Reading the edits to a minibinder for Csm2

The target is Csm2, a small subunit of type III-A CRISPR interference complexes.

Target sequence: MTNNNQNRNNNNYNKNNNQNNKAITPSKNPTTGEIDIEKTIKENKNNMPTTTQLRLLLSNSVIVKNKIELEKNTKNNEDYKISEELQNEIKYLLIKHIYQCGRDESIKRFDEGFDISKKLKEISDSKLKFDQYYRYLEEIVAYVKYYKG

Starting binder, 75 residues: MTKKEKERSEAVDVAMKVLPKVLKKYPQWTEENIEELMRKMLEELKKLSPDITPDQFKRKLENAALEVERKRRAQ

Structure prediction before any mutation:
Amino acid sequence: MTNNNQNRNNNNYNKNNNQNNKAITPSKNPTTGEIDIEKTIKENKNNMPTTTQLRLLLSNSVIVKNKIELEKNTKNNEDYKISEELQNEIKYLLIKHIYQCGRDESIKRFDEGFDISKKLKEISDSKLKFDQYYRYLEEIVAYVKYYKG
Amino acid sequence: MTKKEKERSEAVDVAMKVLPKVLKKYPQWTEENIEELMRKMLEELKKLSPDITPDQFKRKLENAALEVERKRRAQ
């Protein structure tokens, strides 16, 4: 056979058991460079958080989304920018997500694989970026439910 | 980018680094303790003055954590 059988029969459980790759490795579209969400989830399904864990982030995000939609509609402004008050709600959403990353390694790996914290930080006052983040998260939850569930 | 925008971005980065370290330091905290810290962190982010350095902000966040721990121990 091969020398690599040591991973299974030579107490390589330090390597094999501890090196079971739990990281989520993004698959990227070679044309756009963007994460192929479906492929990434399909290939990493055993390492993804549960739909229940992801729906906590989604639920917190939809609360902010609804406030942003109401504010935009109330202001009737062609060049709408998210108010500083709602930008603070996005910062709190990010703080809560970082807490969950610290509490749960699967959420941390999800964050690292899908750049969730990075995307949340980049929203600033942009409704376009918030909507892109929200749709991205919705798509992730849908595929996790499909492949894990 | 304005100086104010850069300082706010750096403060968010500091908060993102401090929170996990504090949680590791105080594994005995309840969810109420953690929620209190997160609210204090948000309030410090909202109060940011233009003259605060990242290290001064980090110390404000660390002091907030000490305040939460002091209150927890008094119970």
């Amino acid at each position: 056979m091969t020398n690599n059988n040591q991973n299974r029969n030579n107490n390589n459980y330090n390597k094999n058991n501890n090196q079971n790759n739990k990281a989520i490795t993004p698959s990227k579209n070679p044309t756009t460079g963007e994460i192929d969400i479906e492929k990434t989830i399909k290939e990493n399904k055993n390492n993804m958080p549960t739909t229940t864990q992801l729906r906590l982030l989604l639920s917190n995000s939809v609360i902010v989304k609804n406030k942003i939609e109401l504010e935009k509609n109330t202001k009737n402004n062609e060049d709408y920018k998210i108010s500083e008050e709602l930008q603070n709600e996005i910062k709190y959403l990010l703080i809560k997500h970082i807490y969950q990353c610290g509490r749960d390694e699967s959420i941390k790996r999800f964050d690292e694989g899908f750049d969730i914290s990075k995307k949340l930080k980049e929203i600033s006052d942009s409704k376009l970026k918030f909507d892109q983040y929200y749709r991205y998260l919705e798509e992730i939850v849908a595929y996790v439910k499909y492949y894990k569930g | 980018m304005t100086k104010k925008e850069k300082e706010r971005s750096e403060a968010v980065d500091v908060a993102m680094k401090v929170l996990p370290k504090v949680l590791k330091k105080y594994p005995q905290w309840t969810e109420e303790n953690i929620e209190e810290l997160m609210r204090k962190m948000l309030e410090e982010l909202k109060k940011l003055s233009p003259d605060i350095t990242p290290d001064q902000f980090k110390r404000k966040l660390e002091n907030a954590a000490l305040e939460v721990e002091r209150k927890r121990r008094a119970q």

The site is a helical surface where the target's Tyr92, Leu94, Ile95, Ile98 and Tyr99 lie among polar residues such as Asn88, Lys91, Arg103 and Lys121. Helices 1 and 2 of the binder face it. Every structure and binding outcome described here is computed rather than measured. Each mutant is made from, and compared with, the best design so far, called the incumbent.

On helix 2, the binder's Lys46 rests against the target's Asn88. What does K46E do?

Result: It is predicted to be very harmful, and the starting design remains the incumbent. No reliable bound arrangement emerges, so the cause is uncertain, but glutamate may lack the reach or charge this spot needs.

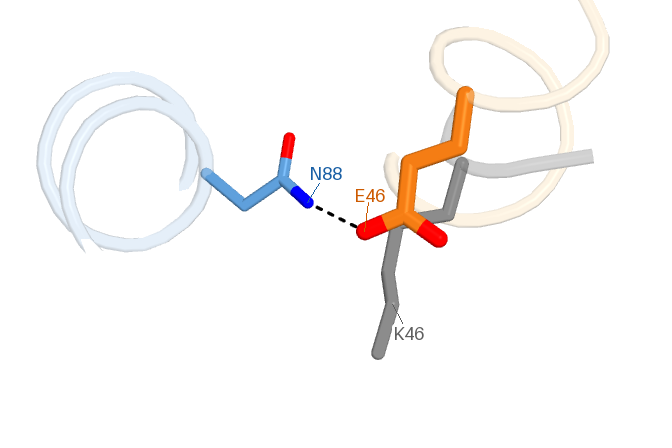
K46E is shown beside Asn88, with the old side chain gray, the new one orange and the target blue. Throughout, dashed lines are the polar contacts of just the one model drawn; some don't hold up in repeat predictions, and the text doesn't count them.

Glu35, also on helix 2, only grazes the target's Tyr92. How does E35F fare?

Result: This mutant is a far poorer predicted binder and cannot be placed on the target with confidence. Such a marginal original contact does not explain so large a loss.

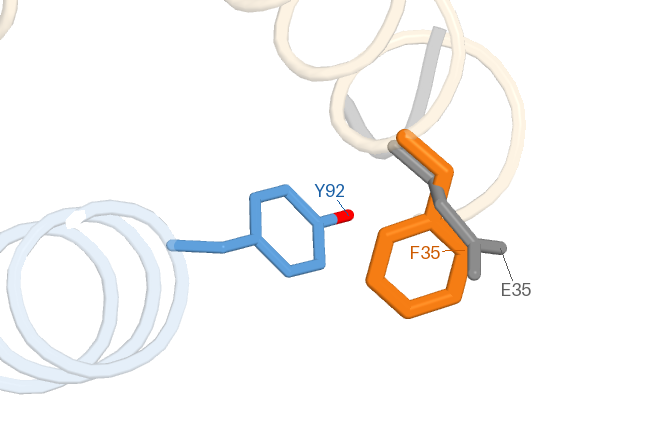
E35F is overlaid on the earlier design's pose, near the target's Tyr92.

K46G removes the side chain that meets the target's Asn88. What follows?

Result: The edit is predicted to be severely damaging, leaving no dependable model of the complex. As with glutamate, losing lysine's contact may matter, and glycine can also loosen a helix.

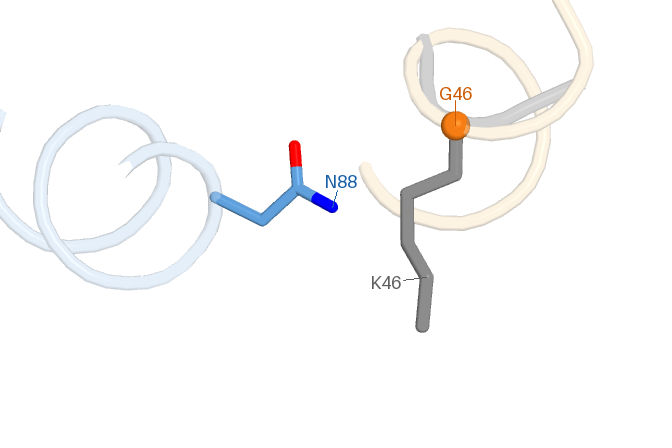
K46G is overlaid on the earlier pose, near the target's Asn88.

Met16, on helix 1, lies against the target's Leu94 and Ile98. What is the effect of M16E?

Result: It is predicted to be very harmful. The binder's position becomes uncertain, plausibly because a charged carboxylate is costly to bury against two hydrocarbon side chains.

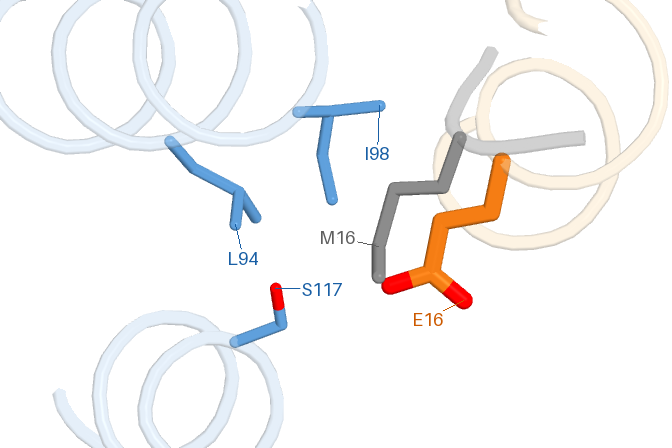
M16E is overlaid on the earlier pose, with the target's Leu94, Ile98 and Ser117.

One turn along, the binder's Leu19 touches the target's Ile98 and Tyr99. How does L19R compare?

Result: The mutant is a much poorer predicted binder, with no trustworthy placement. Arginine is long, but its charged tip probably suits this nonpolar patch badly.

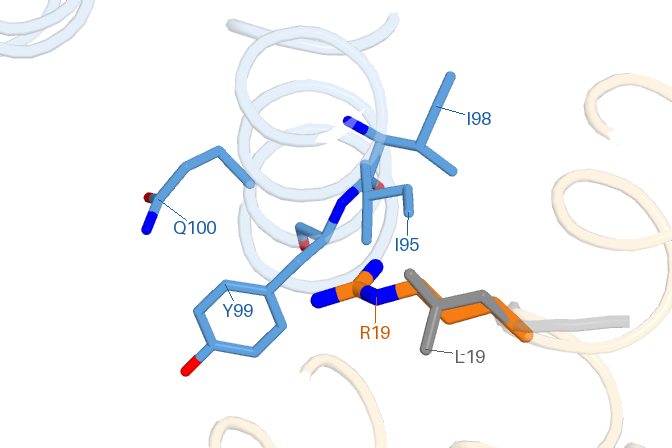
L19R is overlaid on the earlier pose, with the target's Ile95, Ile98, Tyr99 and Gln100.

On helix 1, Met16 contacts the target's Leu94 and Ile98, and Pro20 also meets Ile98. What does M16I/P20Y do?

Result: The pair is predicted to be harmful. Tyr20 reaches the target's Ile98 and Gly102, but Ile16 keeps only Ile98. Elsewhere, the binder's Glu31 gains packing and a hydrogen bond with the target's Tyr99, while its Met38 leaves Tyr92. The helices may sit less favorably, though neither edit can be blamed alone.

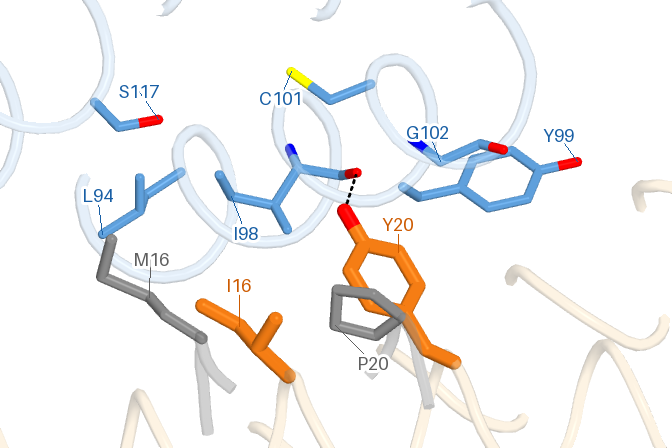
M16I/P20Y is shown with the target's Leu94, Ile98, Tyr99 and Gly102.

On helix 2, Ile34 touches the target's Tyr99 and Lys46 its Asn88. What comes of I34L/K46R?

Result: Together they are predicted to be highly damaging, and no convincing complex forms in the model. Either edit could be responsible. Both preserve chemical class, which suggests that side-chain shape matters too.

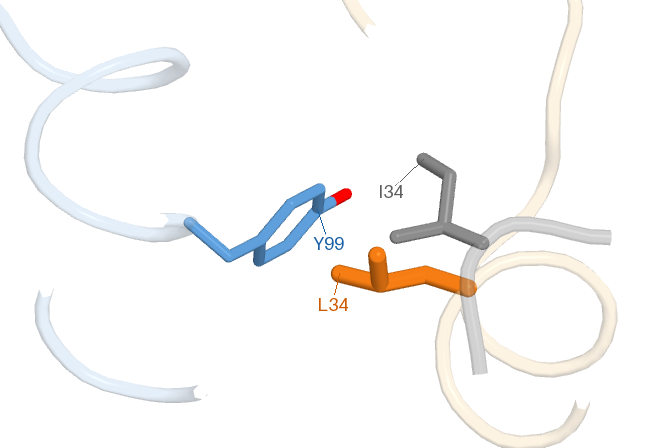
The I34L edit is shown with the target's Tyr99.

Ala15, on helix 1, has no consistent contact with the target. How does A15I fare?

Result: It is predicted to be very helpful, and this mutant becomes the incumbent. Ile15 reaches the target's Ile95, and the binder's Leu45 now meets the target's Lys91. The larger nonpolar side chain probably fills space that alanine leaves empty.

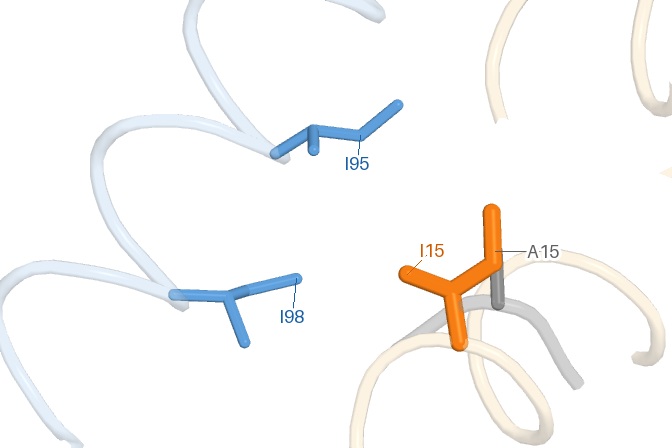
A15I is shown with the target's Ile95 and Ile98.

The binder's Leu19 still lies against the target's Ile98 and Tyr99. What does L19M do?

Result: The mutant is a better predicted binder and takes over as incumbent, carrying A15I/L19M. Met19 keeps both partners, while the binder's Ile15, Leu23 and Met41 gain contacts with the target's Ile98, Gly102 and Ile95, respectively. Methionine is uncharged, unlike arginine, and more flexible than leucine, which may let the surfaces settle closer.

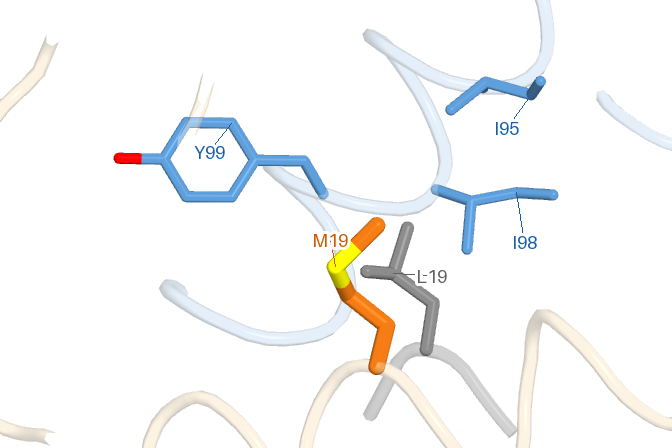
L19M is shown with the target's Ile95, Ile98 and Tyr99.

On helix 1, Glu7 makes no lasting target contact. Arg8, which pairs with the target's Glu84 in the starting design, now just brushes Ser124. What is the effect of E7V/R8Y?

Result: The pair is predicted to be advantageous, and both edits join the incumbent. Tyr8 lies against the target's Lys91 and Lys121, Val7 has no steady partner, and the binder's Leu45 shifts from Lys91 to Ile95. An aromatic ring may suit the lysines' hydrocarbon stems, but the two edits are not tested separately.

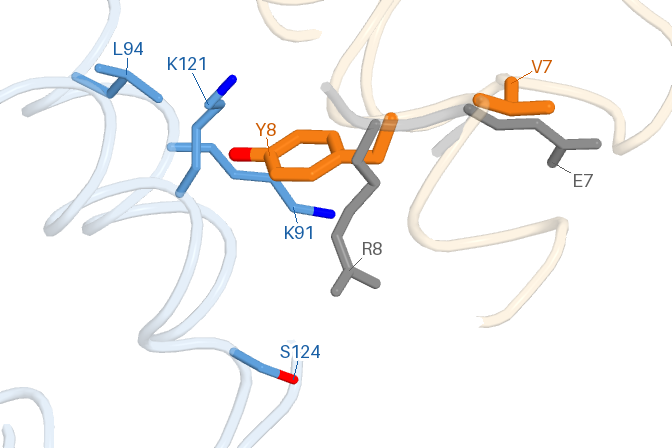
E7V/R8Y is shown with the target's Lys91, Leu94, Lys121 and Ser124.

Asp13, on helix 1, forms a salt bridge with the target's Lys121. What happens with D13F?

Result: It is predicted to be harmless but no improvement, so the incumbent stays. Phe13 finds no stable partner, and a hydrogen bond that the incumbent's Glu31 makes to the target's Tyr99 disappears. The salt bridge probably adds little, as is common where water competes for the charges.

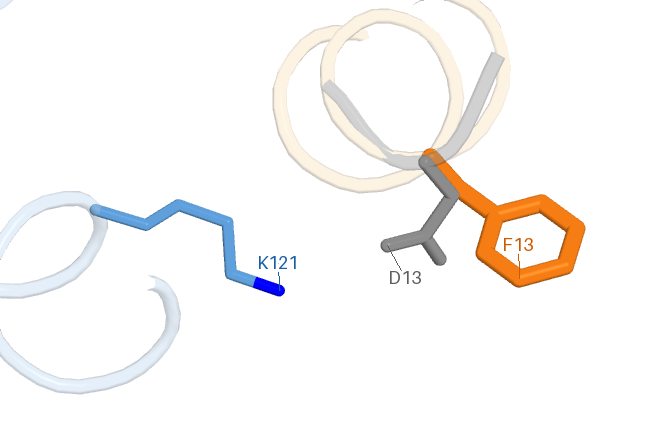
D13F is shown with the target's Lys121.

Leu42, on helix 2, sits against the target's Lys91, Tyr92 and Ile95. How does L42W compare?

Result: The edit is predicted to be tolerated, without displacing the incumbent. Trp42 keeps those partners, touches the target's Asn88 and hydrogen-bonds to its backbone, and the binder's Leu45 regains Lys91. However, the binder's Met41 loses Ile95 and its Glu31 loses the bond to Tyr99, so gains and losses may cancel.

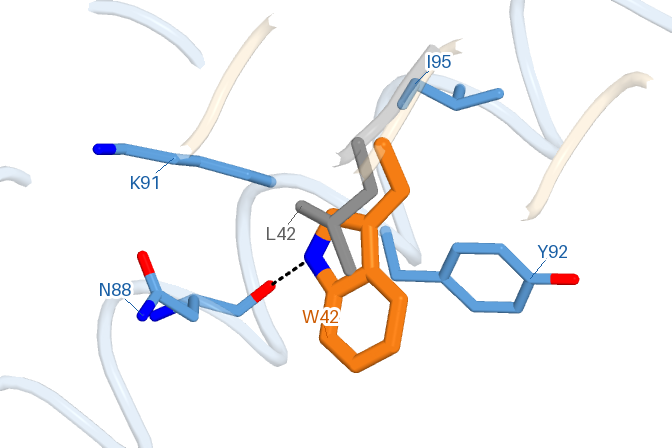
L42W is shown with the target's Asn88, Lys91, Tyr92 and Ile95.

Glu31, on helix 2, has both that hydrogen bond and a salt bridge to the target's Arg103. What does E31D do?

Result: Predicted binding is about the same, and the edit is not kept. Aspartate, one carbon shorter, holds neither interaction, suggesting that these polar links contribute little.

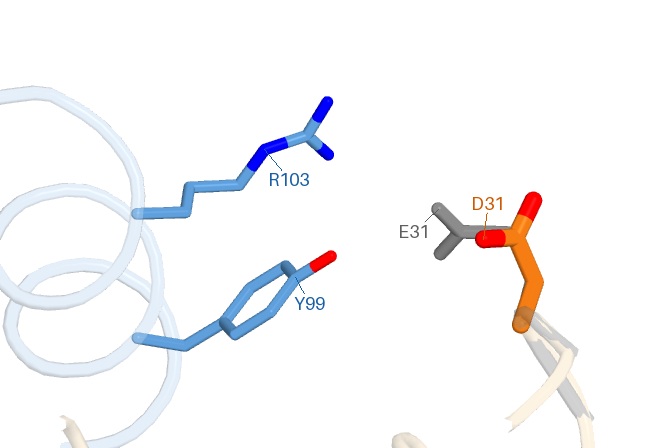
E31D is shown with the target's Tyr99 and Arg103.

Met41, on helix 2, leans on the target's Ile95. What follows from M41L?

Result: It is predicted to be harmless, leaving the incumbent in place. Leu41 only skims Ile95, the binder's Met19 loses the target's Ile98, and Glu31 loses both polar links. New contacts from the binder's Met16 and Leu42 to the target's Cys101 and Asn88, respectively, may compensate.

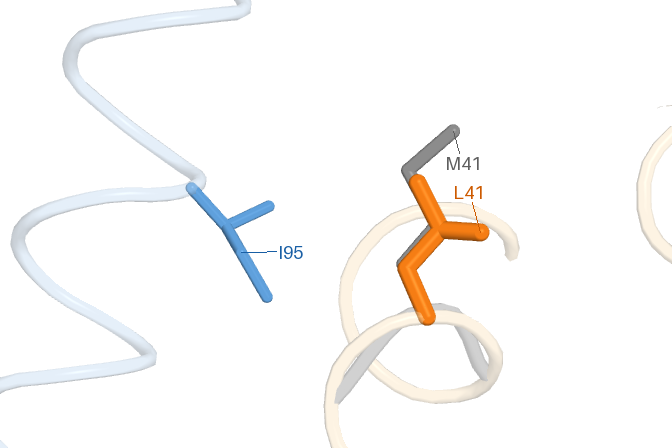
M41L is shown with the target's Ile95.

Arg39, on helix 2, lies along the target's Tyr92. How does R39K fare?

Result: The swap is predicted to be tolerated, with no gain to carry forward. Lys39 keeps the contact, presumably through a similar hydrocarbon stem, while the binder's Glu31 loses its bond to Tyr99.

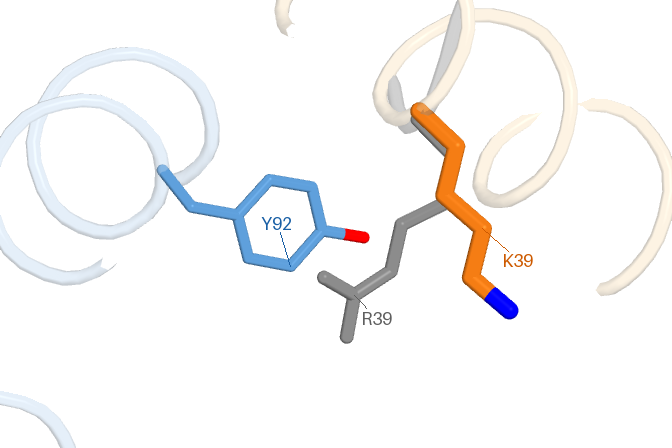
R39K is shown with the target's Tyr92.

R39D gives that same neighbor of the target's Tyr92 a short, negative side chain. What is the effect?

Result: This too is predicted to be harmless, and the incumbent keeps Arg39. Asp39 trades packing for a hydrogen bond to Tyr92, so the position appears to accept either charge.

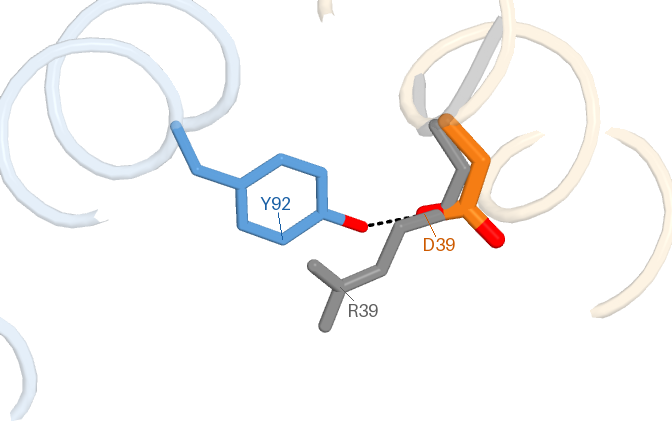
R39D is shown with the target's Tyr92.

On helix 2, Met38 spans the target's Tyr92, Ile95, Lys96 and Tyr99, and Met41 touches Ile95. What does M38Y/M41I do?

Result: The mutant is a poorer predicted binder and is set aside. Both positions keep their partners, but the binder's Arg39 loses the target's Tyr92, Leu42 trades Lys91 for Asn88, and Glu31 loses its bond to Tyr99. Stiffer side chains may fit less snugly than the methionines, though each edit's share is unknown.

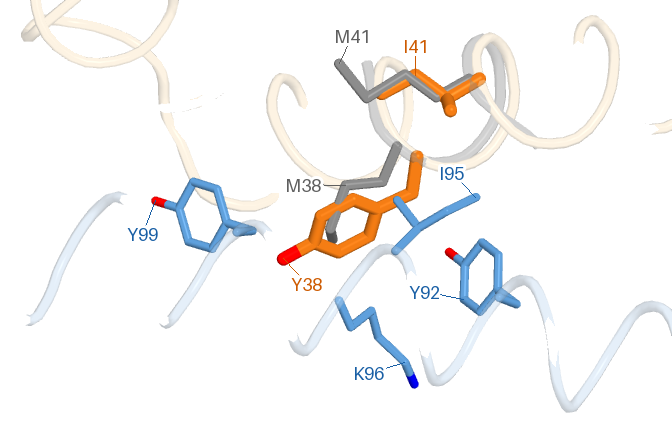
M38Y/M41I is shown with the target's Tyr92, Ile95, Lys96 and Tyr99.

Ser9, on helix 1, hydrogen-bonds to the target's Lys121. How does S9W compare?

Result: It is predicted to be tolerated, and the incumbent stands. Trp9 rests on the target's Lys121 and Glu122, and the binder's Met16 reaches Ser117. This packing may offset the loss of serine's hydrogen bond and of both polar links from the binder's Glu31.

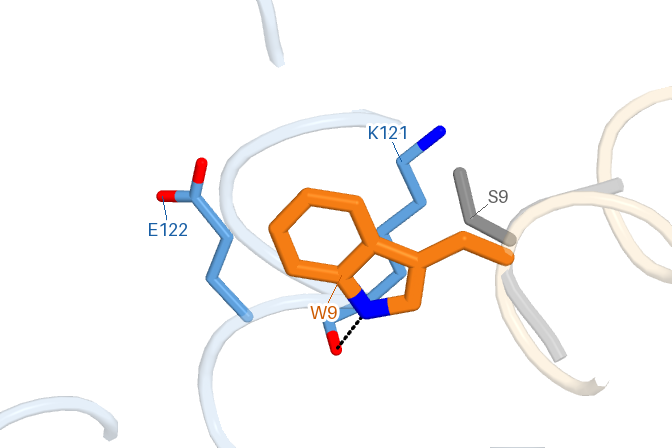
S9W is shown with the target's Lys121 and Glu122.

The best design of the series carries E7V/R8Y/A15I/L19M and is a far better predicted binder than the start.

Final sequence: MTKKEKVYSEAVDVIMKVMPKVLKKYPQWTEENIEELMRKMLEELKKLSPDITPDQFKRKLENAALEVERKRRAQ

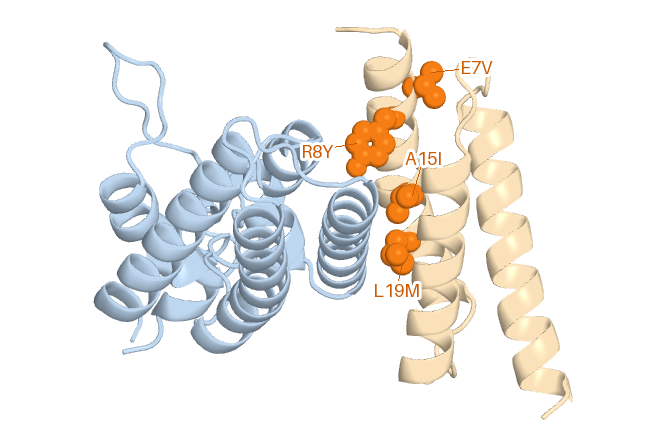
The whole final complex is shown with the target pale blue, the binder pale orange and the side chains that differ from the start as orange spheres.

The predictions favor a binder that covers the target's Tyr92, Leu94, Ile95, Ile98 and Tyr99 with nonpolar side chains. Helix 1 supplies Val12, Ile15, Met16, Met19 and Leu23, and helix 2 supplies Ile34, Met38, Met41, Leu42 and Leu45. The clearest preferences are for isoleucine over alanine at binder position 15 and flexible methionine at 19. Tyr8, against the target's lysines, is favored in combination with Val7. Binder positions 9, 13, 31 and 39 are permissive, and Leu41 and Trp42 are acceptable, but extra contacts do not by themselves improve predicted binding.

The predictions argue against charged residues at binder positions 16 and 19, phenylalanine at 35, and replacing Lys46 beside the target's Asn88. They also disfavor M16I/P20Y, I34L/K46R and M38Y/M41I as pairs, so the cautious choice is to keep the original side chains at those positions.